# Fitting a minibinder to the surface of gamma-glutamylcyclotransferase

A protein surface that mixes nonpolar side chains, charged groups and exposed backbone poses a problem of compromise. A binder must cover the nonpolar parts while finding partners for the polar groups from which it displaces water. The site considered here, on gamma-glutamylcyclotransferase from Pseudomonadota, presented such a mixture across loops and adjoining helices and strands.

Target sequence, possibly one domain of the protein: MKYYFAYGSNLDVDRLEKERLNKGGIYSVSRGLGRLDGYELVFNKPSAYFPGAGAANIQPNTAAHIFGTLNLMPQAGFDILDIYENVETQQYEQLEVDVVDMSTHTTVKAITYISLKHNVDGLKPRTGYMNHILAGADVLPAAYIDYLKSLPVMPD

Starting minibinder, 89 residues: EDEEDDEDLDEEDDEDESEEQREIDLEIIRALIEFAKAGRGAAIVFGNGGPAQVGRFNSLESLAKVVRKAPIPRRFRRRLLRRIREELA

Modelled complex:
């Protein structure tokens, strides 16, 4: 069992669990609040589906942190997620990070996904994409949700 | 009850379950039991047959309540409930 740290569209429990993991017979455990220090949220991964739209990504920033969900899952869960993150074509890649588990105030090792090869500045997420991120409101702090709602979007 | 569940599942073939899926299920069940016994707040998510549902629990008893009605495979539910009962004995 390993932790997965979700900060993008997989914050949406329907998208992560129903549409992806459960179809492969995988159930994640925990769905807790995590804080990733030293990274900032950006939307600089070009959408394969909508020209000019950006998907969620992270980049180093020592003055920043982001929130996400910690999801405990077997290795088979990451085999599924690698497909959806297009790891084979290097759209995203796995990154091991230290995440603060906000329920225990301890640091855990987690796997997240980062895009390093296709970054484009100035992109915005589409409204529907941002709604997947906002679906993390069952876990994410209210102030962080308010911050996300303030971010510019591209109309659907 | 256990016996009713066993009778309901007499028709289920173990042939439909791969060895890999069995090991995955047991690994997940072990983790669920560990969280429940530790009294740590945790969740399991159910995505079958409708909008995903988040079943939160913090004990063996609350885990059992969550999974009795969850839209999860009968074999997985039976193993998990059996393991919970063994831990409560």
């Amino acid at each position: 069992m390993k932790y997965y740290f979700a900060y993008g569209s997989n914050l949406d429990v329907d998208r992560l669990e129903k549409e992806r993991l459960n179809k492969g017979g995988i159930y994640s455990v925990s769905r807790g609040l995590g804080r990733l220090d030293g990274y900032e949220l950006v939307f600089n991964k070009p959408s394969a589906y909508f020209p000019g739209a950006g998907a969620a990504n992270i980049q180093p920033n020592t003055a920043a942190h982001i929130f996400g969900t910690l999801n405990l899952m077997p290795q088979a869960g990451f085999d599924i997620l690698d497909i959806y993150e297009n790891v084979e074509t290097q759209q995203y890649e796995q990154l091991e990070v230290d995440v603060v588990d906000m329920s225990t105030h301890t640091t855990v090792k987690a796997i997240t996904y980062i895009s390093l090869k296709h970054n484009v500045d100035g992109l915005k997420p589409r409204t529907g994409y941002m709604n997947h991120i906002l679906a993390g409101a069952d876990v994410l702090p209210a102030a962080y949700i308010d911050y996300l709602k303030s971010l510019p979007v591209m109309p659907d | 009850e256990d016996e009713e569940d066993d009778e309901d599942l007499d028709e289920e073939d173990d042939e439909d379950e791969s060895e890999e899926q069995r090991e995955i299920d047991l690994e997940i069940i072990r983790a669920l039991i560990e969280f429940a016994k530790a009294g740590r707040g945790a969740a399991i998510v159910f995505g079958n047959g409708g909008p995903a549902q988040v079943g939160r629990f913090n004990s063996l008893e609350s885990l059992a309540k969550v999974v009795r009605k969850a839209p999860i495979p009968r074999r997985f539910r039976r193993r998990l409930l059996r393991r919970i009962r063994e831990e409560l004995a």

At the outset, the binder's first helix lay against target residues including Met1, Ile26, Val29 and Pro74. Its first strand formed a backbone hydrogen bond with target Ser30, and the following loop met target Val13, Asp14, Lys18 and Asn22. Each trial applied substitutions to the best design so far. All structures and effects were computed by a predictive model, and none was confirmed by experiment.

## 1. F46V and L80T

Together, F46V in the binder's first strand and L80T in its third helix strengthened predicted binding. Phe46 had only grazed target Asn22, whereas Val46 rested against target Tyr27. Valine suits an extended strand and offers a compact nonpolar surface to an aromatic ring, which may explain the gain. Position 80 made no lasting target contact in either form, but the two effects were not separated. Both substitutions were kept.

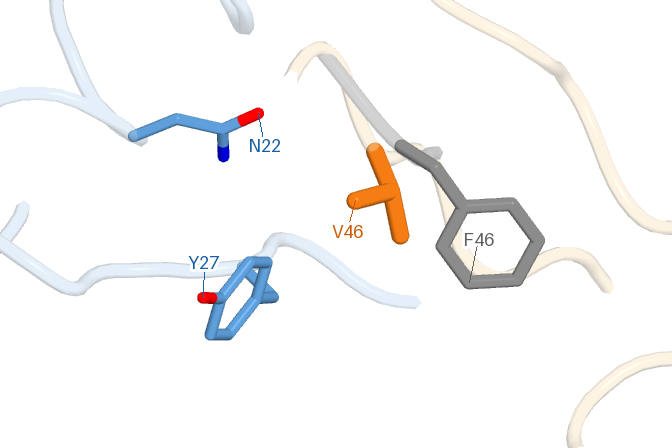
F46V near target Asn22 and Tyr27, with the old side chain in gray, the new one in orange and target residues in blue. Each close-up shows one of several predicted models, with close polar atoms joined by dashes; only those that persist from model to model count as bonds in the text.

## 2. I44F and N48L

Predicted affinity was essentially unchanged by I44F in the first strand combined with N48L in the following loop. Binder Ile44, by now only brushing target Tyr27 and Ser28, gave way to a phenylalanine lying against Tyr27. Leu48 exchanged the asparagine's hydrogen bond to that tyrosine for packing against it and target Asn22. Elsewhere, the losses included a salt bridge from binder Arg56 to target Asp138. Gains and losses may have cancelled, and neither substitution was retained.

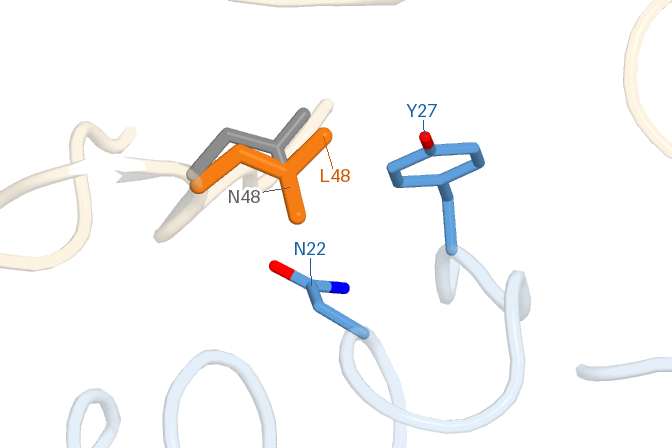
N48L beside target Asn22 and Tyr27.

## 3. A43S

The first-strand substitution A43S weakened predicted binding and was dropped. Serine preserved the alanine's backbone hydrogen bond with target Ser30 and added bonds to the backbone of target Val29 and Arg31. However, binder Val45 and Val54 left target Val13, and binder Phe35 left Ser30. A hydroxyl must give up water to enter an interface, and the new bonds may not have repaid that cost and the altered packing.

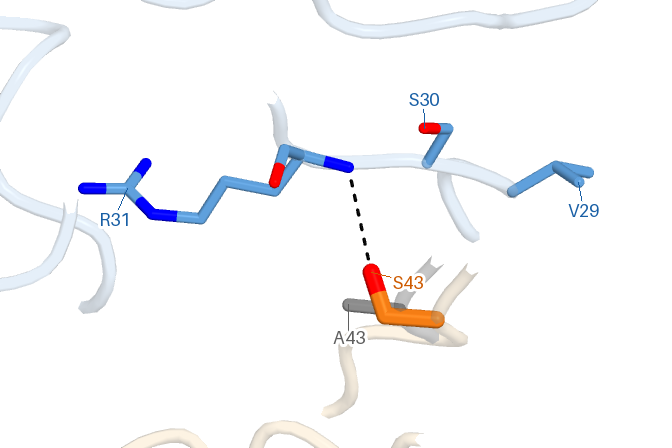
A43S with target Val29, Ser30 and Arg31.

## 4. I72L

With I72L, in a binder loop, predicted affinity was higher. Ile72 had touched target Tyr27 in the starting design but no longer did so consistently. Leu72 settled against the ring, while binder Phe76 lost contact with it. Leucine branches farther from the backbone than its isomer, so the benefit probably came from shape. The substitution was carried forward.

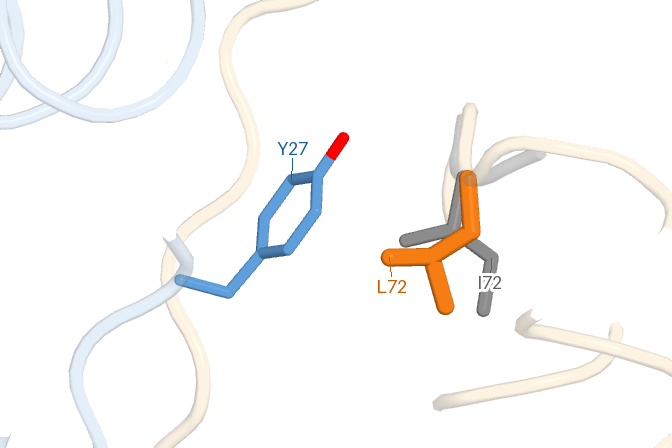
I72L beside target Tyr27.

## 5. L26E and A43S

Pairing L26E in the first helix with A43S lowered predicted affinity, and both were set aside. Binder position 26 had no persistent target contact before or after. Ser43 kept the bond to target Ser30 and again reached the backbone of Arg31, while binder Ile28 parted from target Tyr27 and binder Val54 from target Val13. The result was consistent with that of serine alone, although the glutamate may have contributed.

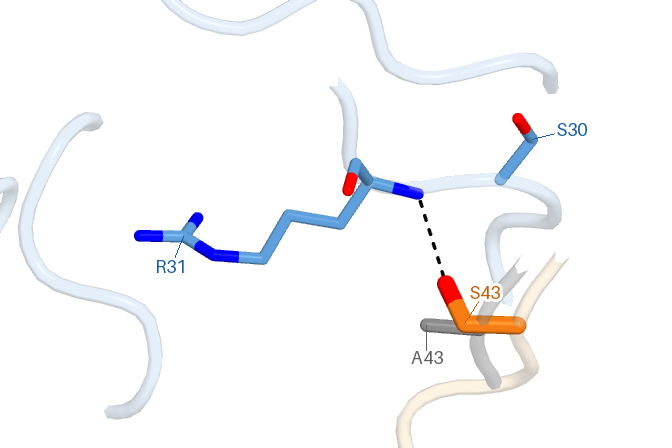
A43S with target Ser30 and Arg31.

## 6. E27Y

Predicted binding was far weaker after E27Y in the binder's first helix, so the glutamate stayed. Binder Glu27 had lain against target Met1 and hydrogen-bonded to its backbone. The variant could not be placed reliably on the target, leaving its contacts unknown. A bulky, neutral ring may have been unable to reproduce the hydrogen bond made by a flexible acidic side chain.

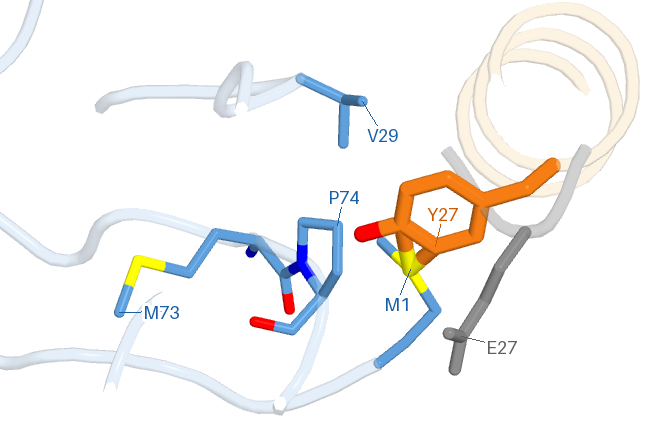
The binder's E27Y with target Met1, Val29, Met73 and Pro74.

## 7. V54Y

V54Y, in the second strand, was expected to hurt binding and was not kept. Val54 had touched target Val13 and Arg31; the tyrosine both packed against and hydrogen-bonded to target Arg31 and Asp138. Meanwhile, binder Arg56 lost its salt bridge to Asp138 and its bond to the Arg31 backbone, though it also escaped a close approach to that arginine's like charge. The tyrosine may have displaced its neighbour from these partners without making up for the loss.

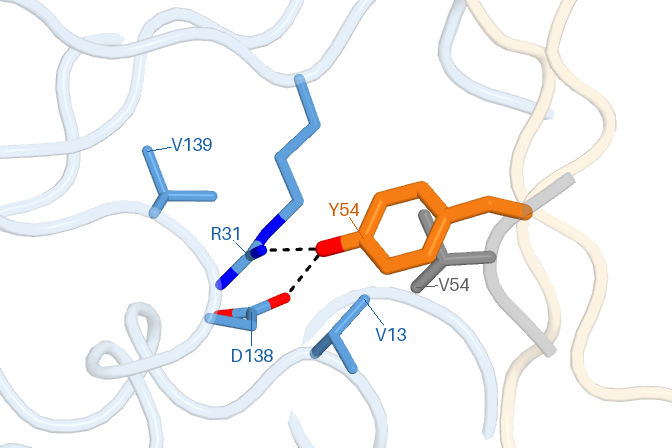
V54Y among target Val13, Arg31, Asp138 and Val139.

## 8. A52N

A52N, in the loop after the first strand, gave lower predicted affinity and was discarded. Ala52 had nestled against target Val13 and Asp14, with its backbone hydrogen-bonded to Asp14. Asn52 held no stable contact, and binder Val45 also lost target Val13, while binder Ile28 and Ile44 lost target Tyr27. A larger, polar side chain apparently fitted poorly where a methyl group had allowed close approach.

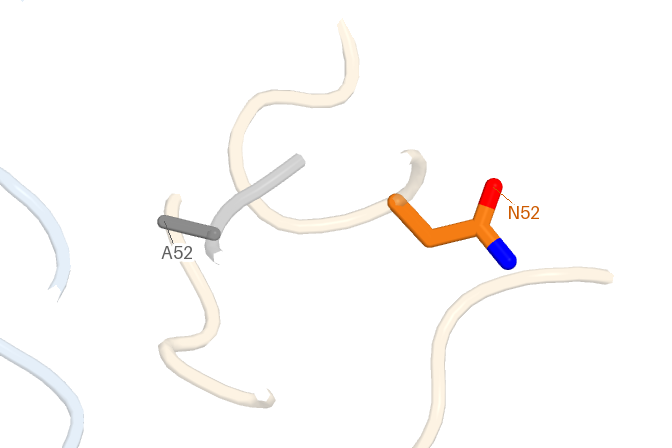
A52N, with the earlier binder overlaid on the new pose and no target residue near enough to draw.

## 9. G55F

G55F, in the second strand, gave higher predicted affinity and was adopted. Neither glycine nor phenylalanine made sustained contact with the target. Binder Val54 lost its packing with target Val13, and binder Arg56 its bond to the backbone of target Arg31, so the contacts did not explain the improvement. Replacing a flexible glycine might have steadied the strand, but that remained conjecture.

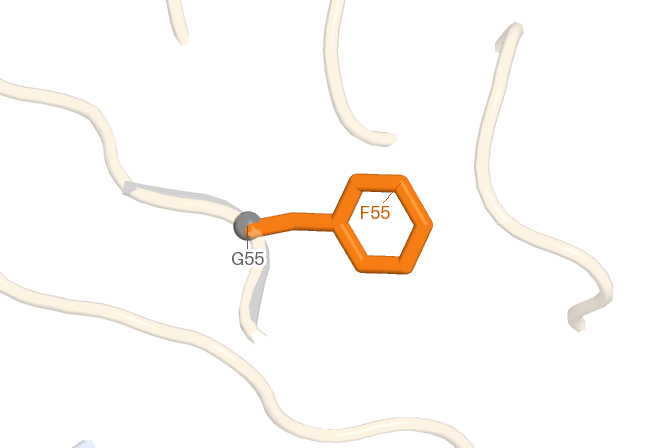
G55F, with no target residue close enough to be shown.

## 10. A42R and I44E

The first-strand pair A42R and I44E made predicted binding much weaker, and neither was kept. Ala42 had skimmed target Val29 and Ser30, and Ile44 had rested on target Tyr27. No dependable arrangement of the complex emerged afterwards. Charged groups are costly to remove from water and may have disrupted this close-fitting strand, but the blame could not be assigned to either alone.

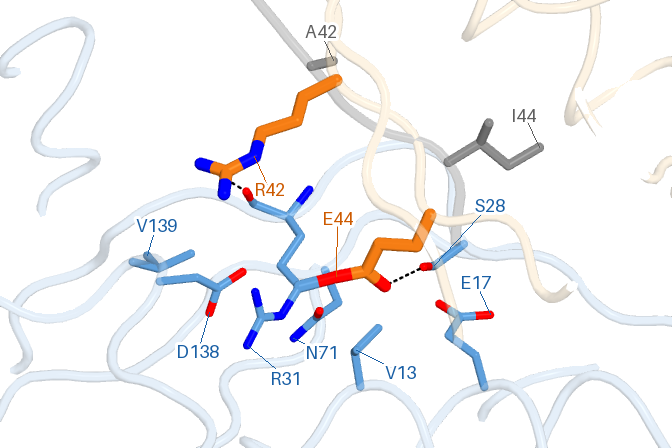
I44E and A42R with target residues including Val13, Glu17, Ser28, Arg31 and Asp138.

## 11. A52V

The loop substitution A52V was expected to hurt binding greatly, and alanine was retained. Valine still touched target Val13 and Asp14, but the backbone hydrogen bond to Asp14 disappeared, as did the contact of binder Val45 with Val13. Asparagine had caused both losses too. Since polar and nonpolar replacements each did harm, size seemed the likelier constraint.

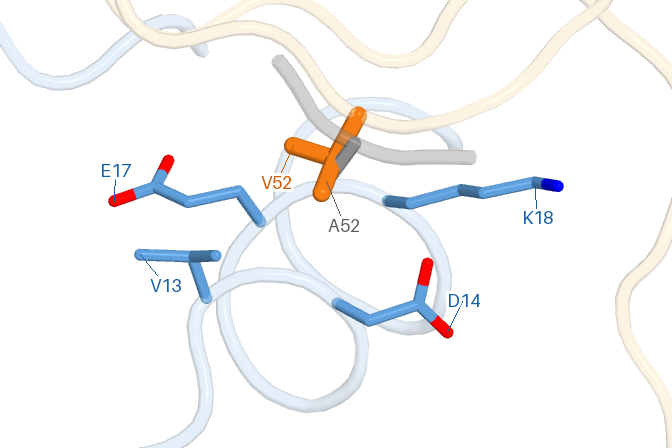
A52V near target Val13, Asp14, Glu17 and Lys18.

## 12. L72Q

Predicted affinity fell sharply with the binder loop substitution L72Q, which was rejected. Where leucine had pressed against target Tyr27, glutamine made only glancing contact. Binder Ile44 and Val46 also came away from the ring, and binder Asn48 lost its hydrogen bond to it. New contacts with target Ser30 and Arg31 did not compensate. This suggested that the nonpolar leucine helped organize a whole cluster around the tyrosine.

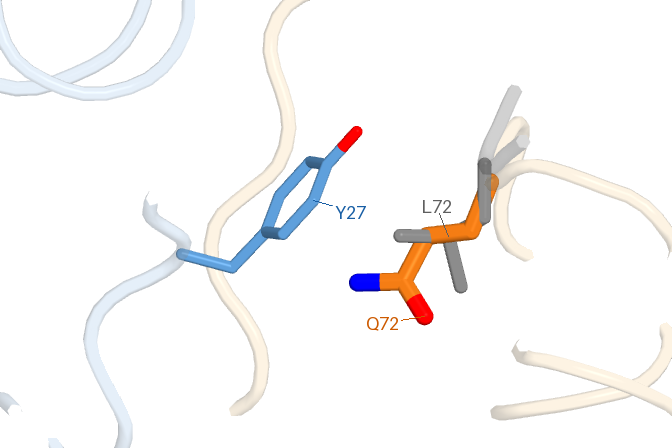
The binder's L72Q beside target Tyr27.

## 13. V45T

V45T, in the first strand, left predicted binding about the same, and valine remained in place. Both side chains lay against target Val13 and Glu17. Threonine has nearly the shape of valine, with a hydroxyl replacing one methyl, and this partly polar patch apparently accepted either.

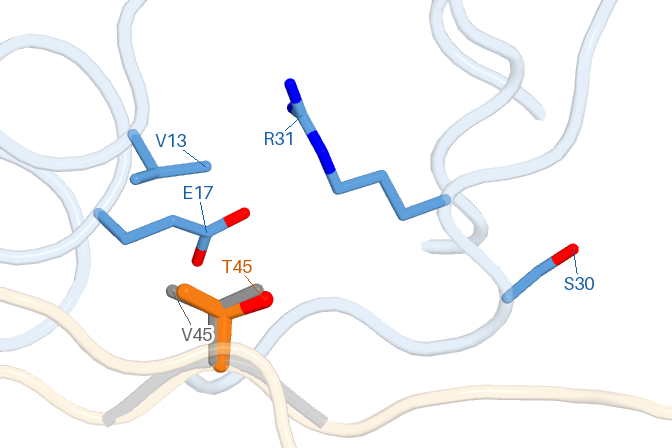
V45T with target Val13, Glu17, Ser30 and Arg31.

## 14. R40A and A52M

Combining the loop substitutions R40A and A52M gave far lower predicted affinity, and both were dropped. Arg40 had formed a salt bridge with target Asp101, and Ala52 had fitted against target Val13 and Asp14. The variant's position on the target was too uncertain to interpret. Methionine plausibly crowded position 52, but its effect could not be distinguished from that of removing the arginine's charge.

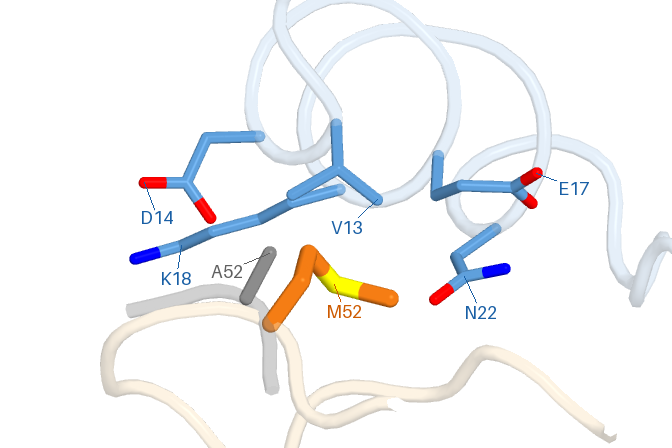
A52M with target Val13, Asp14, Glu17, Lys18 and Asn22.

## 15. I28M

After I28M in the first helix, predicted binding was weaker, so isoleucine stayed. Methionine maintained the contacts with target Tyr27 and Pro74 and also reached target Ile26, while binder Ile24 exchanged Ile26 for Pro74. The longer, more flexible side chain may merely have taken over a neighbour's contact, at a greater cost in conformational freedom.

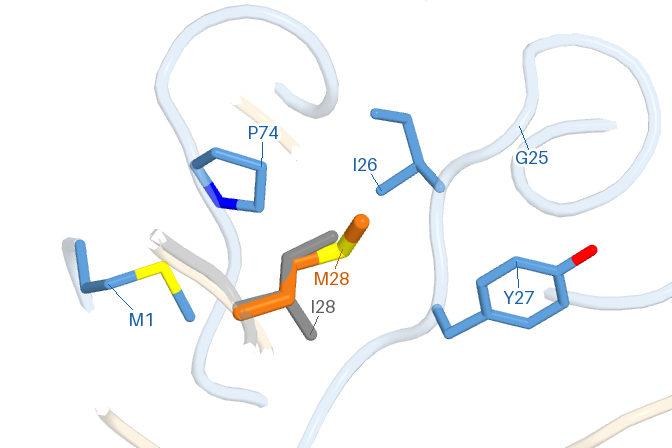
I28M with target Met1, Gly25, Ile26, Tyr27 and Pro74.

## The final design and what the target favors

The best design overall carried F46V, G55F, I72L and L80T. Its predicted binding was far stronger than that of the starting design, and its interface was modelled with confidence.

Final sequence: EDEEDDEDLDEEDDEDESEEQREIDLEIIRALIEFAKAGRGAAIVVGNGGPAQVFRFNSLESLAKVVRKAPLPRRFRRRTLRRIREELA

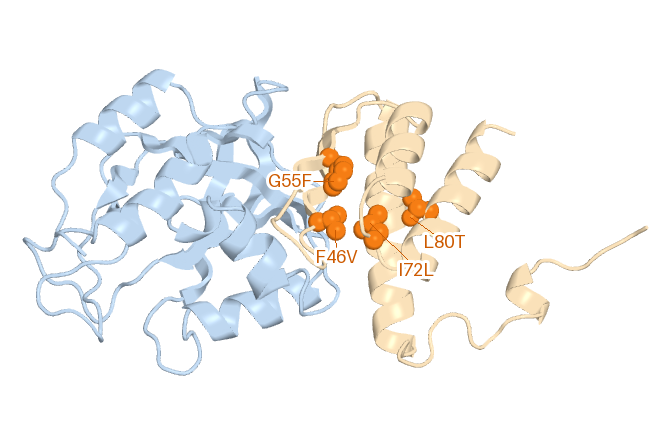
The final complex, with the target in pale blue, the binder in pale orange and side chains differing from the start as orange spheres.

The predictions favored a nonpolar enclosure for target Tyr27, built from binder Ile28, Ile44, Val46, Leu72 and Pro73, with a hydrogen bond from Asn48. Leucine was preferred to isoleucine or glutamine at position 72, and isoleucine to methionine at 28. Along the binder's first helix, Ile24, Ala31, Leu32 and Phe35 supplied further nonpolar contact. Polar attachments included binder Glu27 at the backbone of target Met1 and binder Arg40 at target Asp101, although the arginine was never tested alone.

Where the binder's backbone bonded to target Ser30 and Asp14, the predictions favored alanine at positions 43 and 52. Position 45 accepted valine or threonine, and position 55 did better with phenylalanine than glycine despite lacking direct contact. The predictions argued against enlarging binder Ala52, placing tyrosine at binder positions 27 or 54, or introducing charges at 42 and 44 together, and against adding hydrogen bonds at the expense of the existing fit.